The target is Eukaryotic translation initiation factor 4 gamma 1-like, from Bilateria, possibly just one domain of it.

Target sequence: MCLCVQANLDEQQMSSNMLVRALMTCICQSAIIYETPNKVDAAKISKRAKVLQKYLSDDKKELQALYALQALMVELEQPANLLRMFFDSLYDEDVIKEEAFYKWESSKDPAEQQGKGVALKSVTAFFTWLREAEDEDESDNS

Starting binder: MAKKMIEKLENLIERARNGEISEKFKARARKQISLVEKFGKESPYYPELKALIAELEKLLAAA

The predicted pose of the binder on its target:
Amino acid sequence: MCLCVQANLDEQQMSSNMLVRALMTCICQSAIIYETPNKVDAAKISKRAKVLQKYLSDDKKELQALYALQALMVELEQPANLLRMFFDSLYDEDVIKEEAFYKWESSKDPAEQQGKGVALKSVTAFFTWLREAEDEDESDNS
Amino acid sequence: MAKKMIEKLENLIERARNGEISEKFKARARKQISLVEKFGKESPYYPELKALIAELEKLLAAA
């Protein structure tokens, strides 16, 4: 009984991560406009944002979704600027929040390093903007 | 990125209209304007961003 319950919880947690990764991959793949250069159809992301927000219920799930995006870029052979366009849209729609983006940026998980170097370079401008924009959130009654 | 920039500029405009214009506020507003010019020019929302910048600059100049 106890071992079965414990194993089921672990399987439910792994299945939830697999669901999140599959959902992100499917939605993002459907939003790619295959032109030169490749683009993201932001409206398709916006239309699915509530579903994504529901399943990306905490920063750990958001991180899993970012790893799925990283893997998708590897599969597509690193299209120029595509990852940055996804980051822009996902942040605009509150699907992925700052904490998860920063966790992904700094993550050293050995299972998730494939394509990470190229991915990091492709989103440098996003993180530069994110940091500079965040400096203004402190309330100051001057 | 672009929708978040719009939200920030709209917030700054509202705060300026409510009289929240100090030298710190002006510096924050000018920083947000510079971020739009640095990162937002290629956005399809850039015309809206420019209109918001023009309104914010008008409010800052009147203070």
């Amino acid at each position: 009984m106890c071992l079965c319950v414990q194993a089921n919880l672990d399987e439910q947690q792994m299945s939830s991560n697999m669901l999140v990764r599959a959902l992100m991959t499917c939605i993002c793949q459907s939003a790619i406009i295959y032109e030169t250069p490749n683009k993201v159809d932001a409206a398709k992301i916006s239309k699915r944002a509530k579903v994504l927000q529901k399943y990306l219920s905490d920063d750990k799930k958001e991180l899993q979704a970012l790893y799925a995006l990283q893997a998708l870029m590897v599969e597509l052979e690193q299209p120029a600027n595509l990852l940055r366009m996804f980051f822009d849209s996902l942040y605009d729609e509150d699907v992925i929040k700052e904490e998860a983006f920063y966790k992904w940026e700094s993550s050293k998980d050995p299972a998730e390093q494939q394509g990470k170097g190229v991915a990091l370079k492709s989103v440098t401008a996003f993180f530069t903007w994110l940091r500079e924009a965040e400096d203004e959130d402190e309330s100051d009654n001057s | 990125m672009a929708k978040k920039m719009i939200e920030k500029l709209e917030n700054l405009i509202e705060r300026a209209r409510n009289g929240e214009i100090s030298e710190k506020f002006k510096a924050r507003a000018r920083k947000q304007i510079s971020l739009v010019e640095k990162f937002g020019k290629e956005s399809p929302y850039y015309p809206e961003l420019k209109a918001l910048i023009a309104e914010l600059e008008k409010l800052l100049a009147a203070a």

All structures and binding effects here come from computation, not measurement.

True or false: R28K, Q32N and L35F would cost the binder some of its binding. True, and the predicted loss is large. In the starting binder's second helix, R28 rests against target E136 and forms a salt bridge with target D140, Q32 grazes target E136, and L35 lies against target E132 and A133. The mutant cannot be placed reliably on the target, so there are no new contacts to compare. The starting design remains the incumbent, the one the next trial builds on.

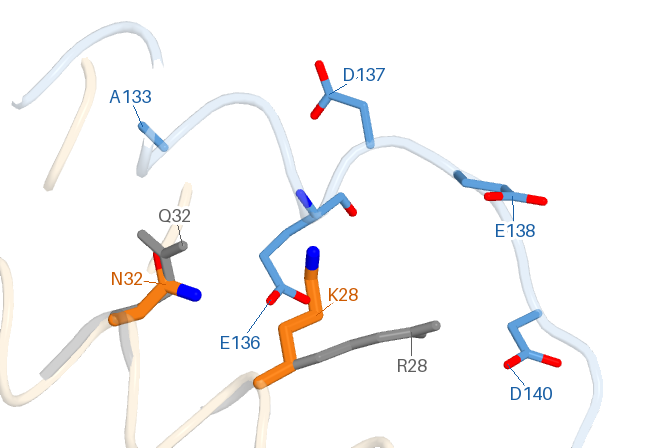
R28K and Q32N are overlaid on the starting pose near target E136 and D140, with old side chains gray, new ones orange and target residues blue. Here and below, any dashes link polar atoms that lie close in one sampled model; a bond that most other predictions lack is treated as absent in the text.

Which way does affinity move with K24N? Sharply downward, in the prediction. Binder K24, in the second helix, has no lasting contact with the target, yet the asparagine version finds no dependable pose. Losing a positive charge near an acidic surface might matter, but the contacts don't explain the result.

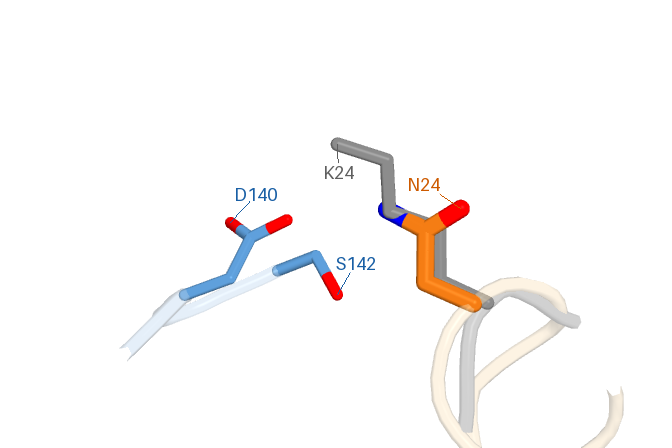
K24N is overlaid on the starting pose, with target D140 and S142.

Would A2G, E42D and K58S make the binder better? Probably, yes: predicted binding improves. At the start of the binder's first helix, glycine makes the same backbone hydrogen bond to target D92 that alanine did. Binder positions 42, in a loop, and 58, in the third helix, make no regular contact before or after. The contacts reveal neither the reason nor which mutation helps, and all three carry forward into the new incumbent.

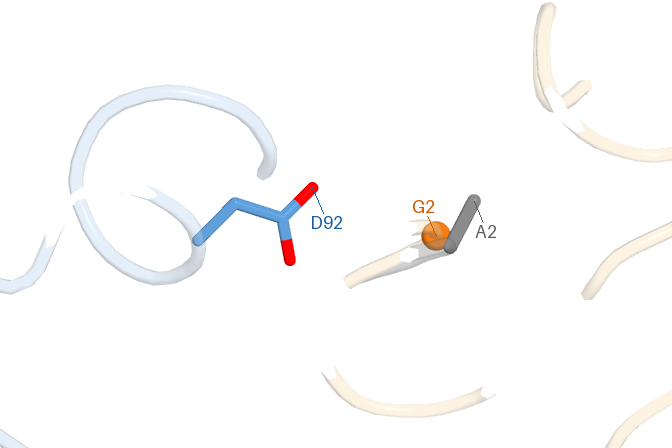
A2G is shown beside target D92.

True or false: K4H, L35F and F39P would weaken binding. True, it is predicted to weaken greatly. Binder K4, in the first helix, lies against target Y91, D92 and W129 and pairs with target D94. In the second helix, L35 touches target E132, while F39 covers target A125, T128 and W129 and hydrogen-bonds through its backbone to target R84. The mutant has no convincing pose. Histidine may forfeit the salt bridge and proline may distort the helix, though their effects can't be separated.

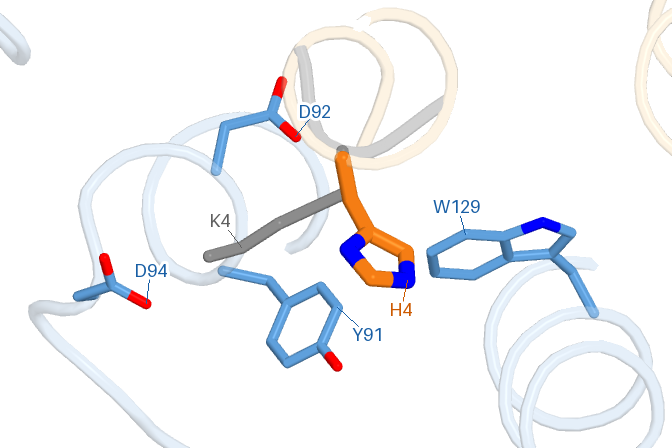
K4H is overlaid on the incumbent's pose among target Y91, D92, D94 and W129.

Where does affinity go with K38R? Upward, according to the prediction. Both lysine and arginine form a salt bridge from the binder's second helix to target E132, but arginine's broad guanidinium group may offer better hydrogen-bonding geometry. Elsewhere, binder M1 gains packing against target R84, and binder R28 against target D140, suggesting a snugger overall fit. R38 joins the incumbent.

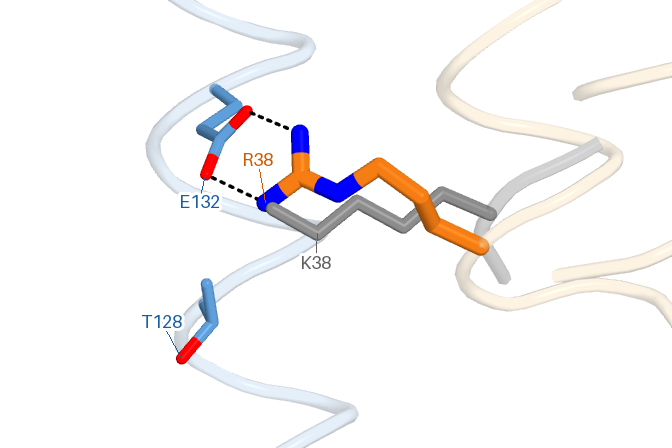
K38R is shown with target T128 and E132.

Would K4Y, M5L and K31L improve the binder? Probably not; it looks far worse in the prediction. Binder K4 and M5 both lean on target W129, and binder K31, in the second helix, leans on target E136. No trustworthy pose emerges for the mutant. Tyrosine cannot replace the salt bridge to target D94, and removing two positive charges may be a poor match for this acidic surface.

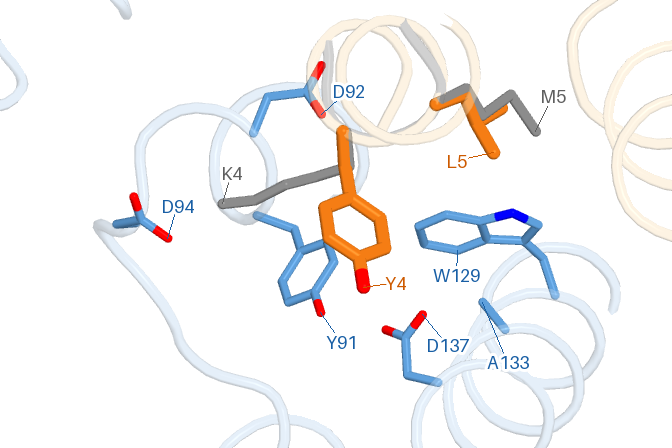
K4Y and M5L are overlaid on the incumbent's pose near target Y91, D94 and W129.

True or false: M1V would cost the binder some of its grip. True, a great deal of predicted binding is lost. At the binder's N-terminal tip, M1 nestles among target R84, D88, F126 and W129, with backbone hydrogen bonds to target D88 and D92. Valine keeps all of this except the contact with target R84, which also loses its hydrogen bond with binder F39. A short, branched side chain may fit less well, but these modest changes don't fully explain so large a drop.

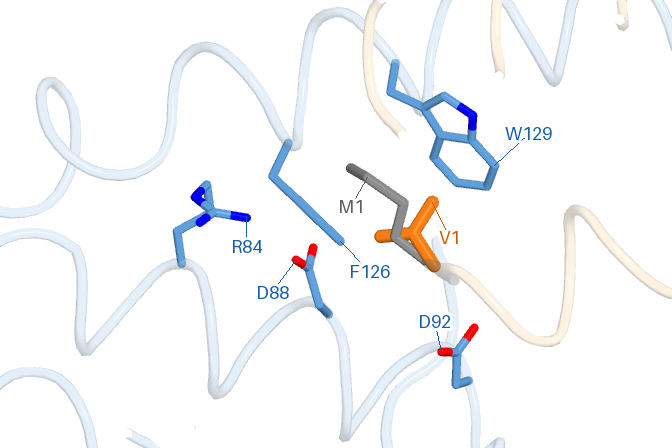
M1V is shown among target R84, D88, F126 and W129.

In which direction do K4E, K31E and F39I move affinity? Far downward, as modelled, and the mutant has no reliable placement. Glutamates replace the binder lysines that met target D94 and E136, so charge repulsion is a plausible cause. Isoleucine also removes the aromatic ring that lay against target W129, and any of the three could contribute.

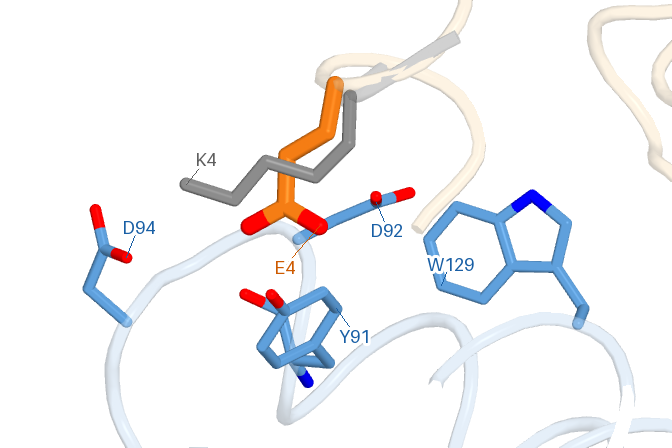
K4E is overlaid on the incumbent's pose near target D92, D94 and W129.

Would K3Y make for a better binder? Probably not; predicted binding is much worse. Binder K3, early in the first helix, touches target D92, hydrogen-bonds to it through the backbone, and forms a salt bridge with target E93. Tyrosine keeps the contacts with target D92 but loses the salt bridge. With no other mutation involved, this suggests the charge pair matters.

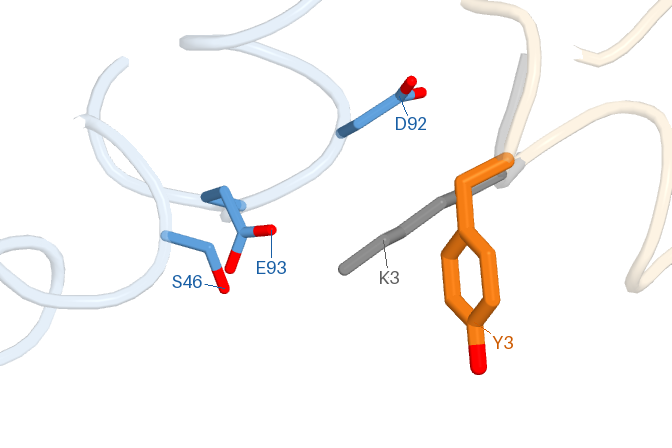
K3Y is shown with target S46, D92 and E93.

True or false: G2S, R28E and F39Y would reduce binding. True, and by a wide predicted margin. Serine preserves the backbone bond to target D92. Binder R28 hydrogen-bonds to target S139 and the backbone of target E136 and pairs with target D140, whereas glutamate only brushes target E136, plausibly repelled by the acids. Tyrosine stays against target T128 and W129 but loses target A125 and R84. The binder shifts, and its M1 also parts from target R84.

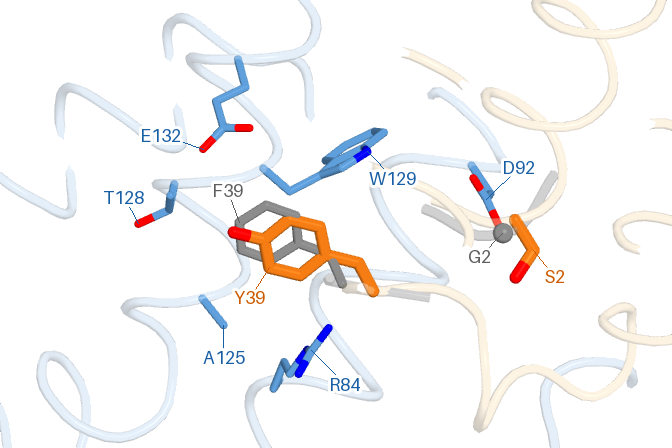
F39Y and G2S are shown with target R84, D92, A125, T128 and W129.

What happens to affinity with M1P, E10Q and Q32N? It is predicted to fall steeply. Proline sits against target D88, Y91, F126 and W129, but lacks methionine's backbone hydrogen bonds and its contact with target R84. Binder K4 also slips off target W129. Binder position 10, in the first helix, stays out of the interface, while binder N32 gains a hydrogen bond to target E136. The altered N-terminus may contribute, but proline can't be singled out.

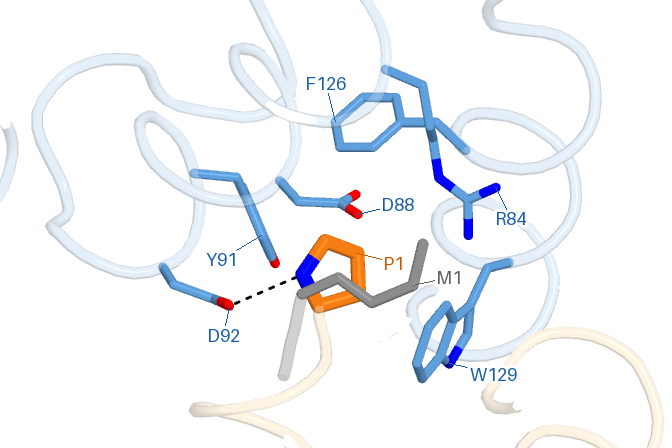
M1P is shown among target D88, Y91, F126 and W129.

Would the binder benefit from G2A, F39L and Y45I? Probably not; the modelled result is far worse, with no credible pose. In the incumbent, G2 bonds to target D92, F39 covers the patch around target W129, and the loop residue Y45 only skims target D92. Alanine made the same backbone bond in the starting design, but with two aromatic rings also gone, the cause is unclear.

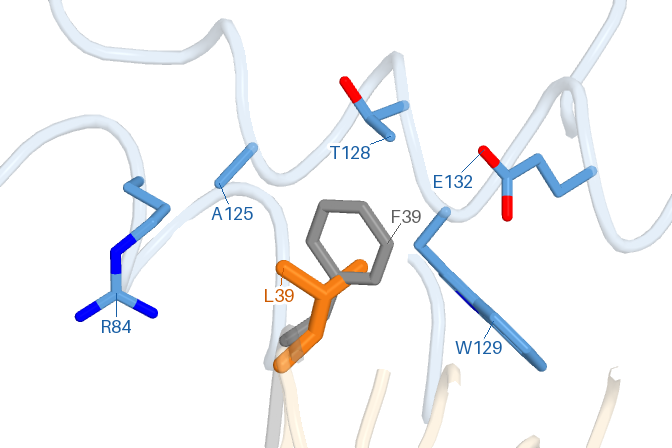
F39L is shown with target A125, T128 and W129.

True or false: F39L alone would cost binding. True, the computed loss is large. Leucine still touches target A125, T128 and W129 and keeps the backbone bond to target R84, although binder M1 loses its own contact with that arginine. Having the same neighbors need not mean fitting equally well: phenylalanine's broad, flat ring probably complements this patch better than leucine does.

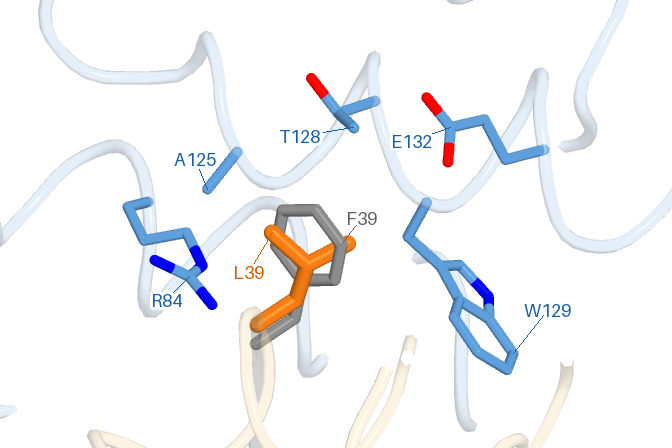
F39L is shown with target R84, A125, T128 and W129.

Which way do M5F, R28L and F39Q take affinity? A long way down, in the prediction. Binder F5 still meets target W129, but L28 trades arginine's polar bonds for simple packing against target E136, and Q39 keeps only target W129. The binder settles differently: its M1 gains target Y91 and L130 while losing target R84, its K8 bonds to the backbone of target A133, and its K4 leaves target W129. The new contacts apparently don't make up for the old.

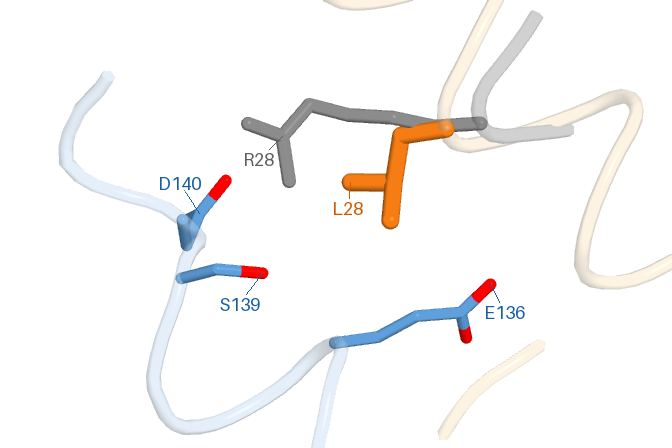
R28L is shown with target E136, S139 and D140.

Would F39E make the binder better? Probably not; predicted binding is far poorer, and no dependable pose remains. Glutamate brings a negative charge to where the ring lay against target A125, T128 and W129. It probably packs poorly there, and burying a carboxylate carries the cost of stripping away its water.

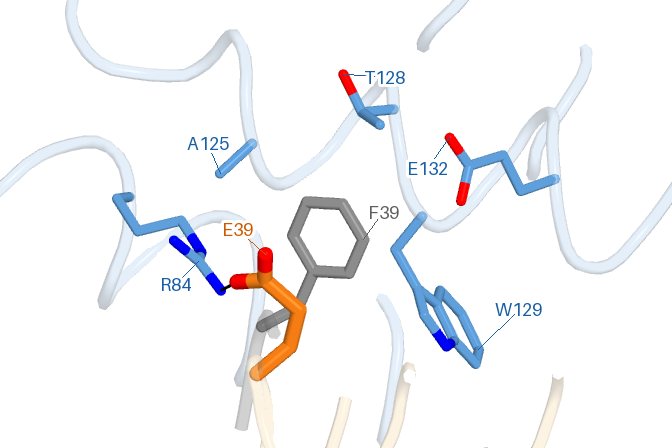
F39E is shown with target A125, T128, W129 and E132.

True or false: G2A, M5E and K31Y would loosen the binder's hold. True, it is predicted to loosen severely. The incumbent's G2 bonds to target D92, its M5 rests on target W129, and its K31 rests on target E136. The mutant's placement is too uncertain to read. Swapping a greasy side chain for an acid beside tryptophan may hurt, as may making the binder more negative overall.

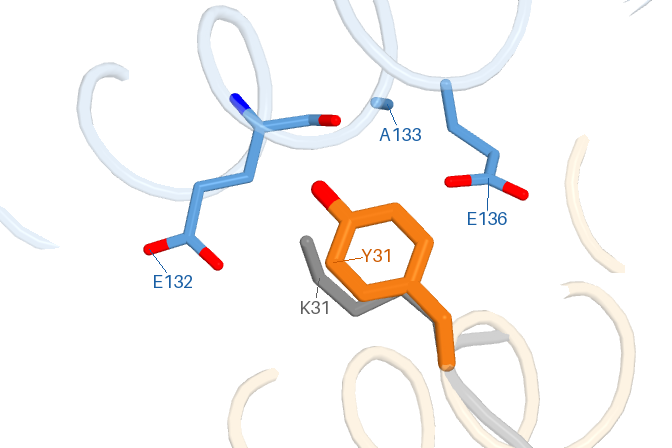
K31Y is overlaid on the incumbent's pose near target E132, A133 and E136.

How does affinity respond to G2A, R15T and R38K? The computed affinity drops sharply. Binder R15, in the first helix, forms a salt bridge with target D140, and threonine makes no lasting contact in its place. The other two mutations restore starting residues, but here binder A2 hardly reaches target D92, and binder K38 hardly reaches target E132. Binder M1 also loses target R84. The interface seems to loosen in several places, so R15T can't take all the blame.

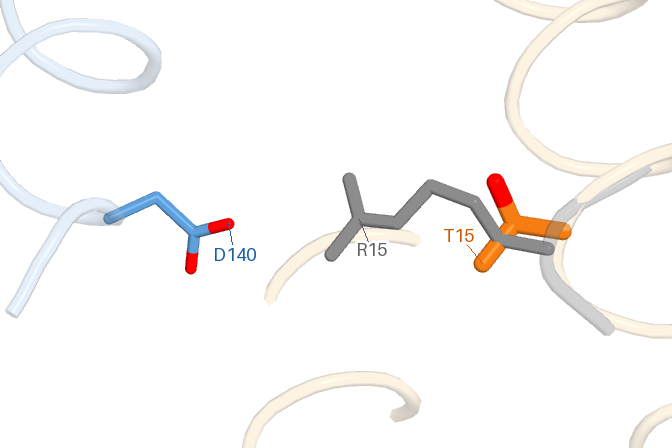
R15T is shown with target D140.

Would M1P, R28K and K31F improve the binder? Probably not; predicted binding looks about unchanged. Proline keeps only packing against target D88 and W129, and binder F39 loses its bond to target R84. However, binder K28 forms salt bridges with target E136 and D140, and F31 maintains the packing on target E136. Binder K3 also gains packing against target E93, and binder D42 pairs with target R84. These gains may offset the losses, but the incumbent stays.

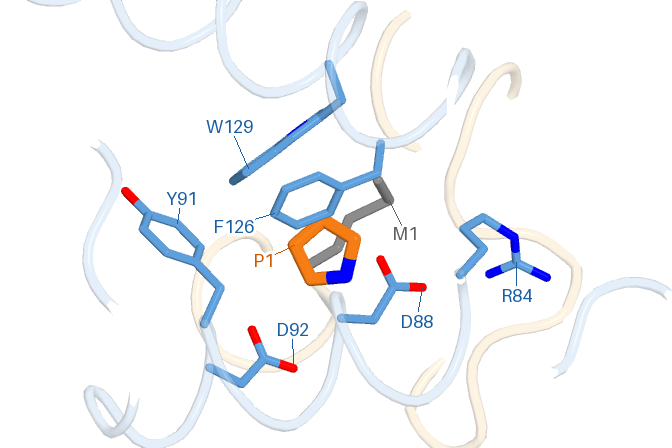
M1P is shown with target R84, D88, D92 and W129.

True or false: K4R, K8Y and F39S would sacrifice binding. True, the predicted loss is large, and the mutant can't be positioned with confidence. Arginine retains the charge that binder K4 offers target D94. Tyrosine, though, cannot reproduce the salt bridge from K8, in the binder's first helix, to target D137, and serine is probably too small and polar to cover the patch around target W129. This trial doesn't reveal whether K4R alone would be tolerated.

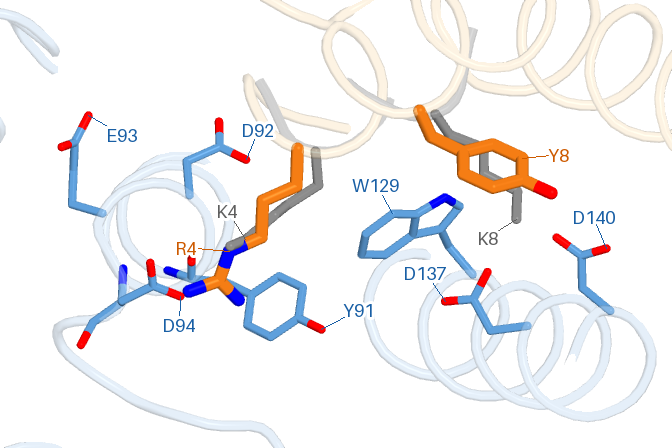
K4R and K8Y are overlaid on the incumbent's pose near target D92, D94, W129 and D137.

The best design carries A2G, K38R, E42D and K58S. It is predicted to bind far better than the starting design, and its interface is modelled with confidence.

Final binder: MGKKMIEKLENLIERARNGEISEKFKARARKQISLVERFGKDSPYYPELKALIAELESLLAAA

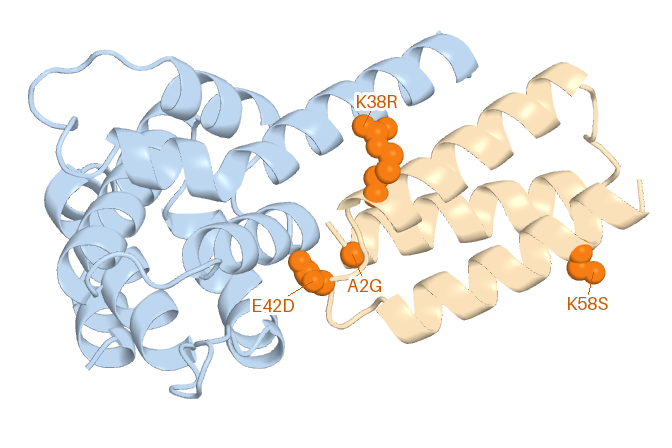
The whole final complex is shown with the target pale blue, the binder pale orange and the side chains that differ from the start as orange spheres.

For this target, the predictions favor a hydrophobic cluster around target W129, supplied by binder M1, M5 and F39. Position 39 prefers phenylalanine: leucine and glutamate each do much worse alone, as does every combination that replaces it. At binder position 1, methionine is the safest choice, since valine is costly and proline breaks even in only one of its two combinations. The backbone of the binder's first four residues also hydrogen-bonds to target D92. Glycine at binder position 2 and methionine at 5 are reasonable to keep, though neither is tested alone.

Around that cluster, the predictions favor positive side chains facing the target's acids. The clearest cases are binder K3 opposite target E93, and arginine rather than lysine at binder position 38 opposite target E132. Binder K4 pairs with target D94, binder K8 with target D137, and binder R15 and R28 with target D140, though the evidence for these comes from combined mutations. Lysine at binder position 28 and phenylalanine at 31 are tolerated together in one setting. The designs predicted to do best avoid placing acids opposite the target's acids, giving up these salt bridges or replacing the phenylalanine at 39, and they keep binder K24, which matters despite making no steady contact.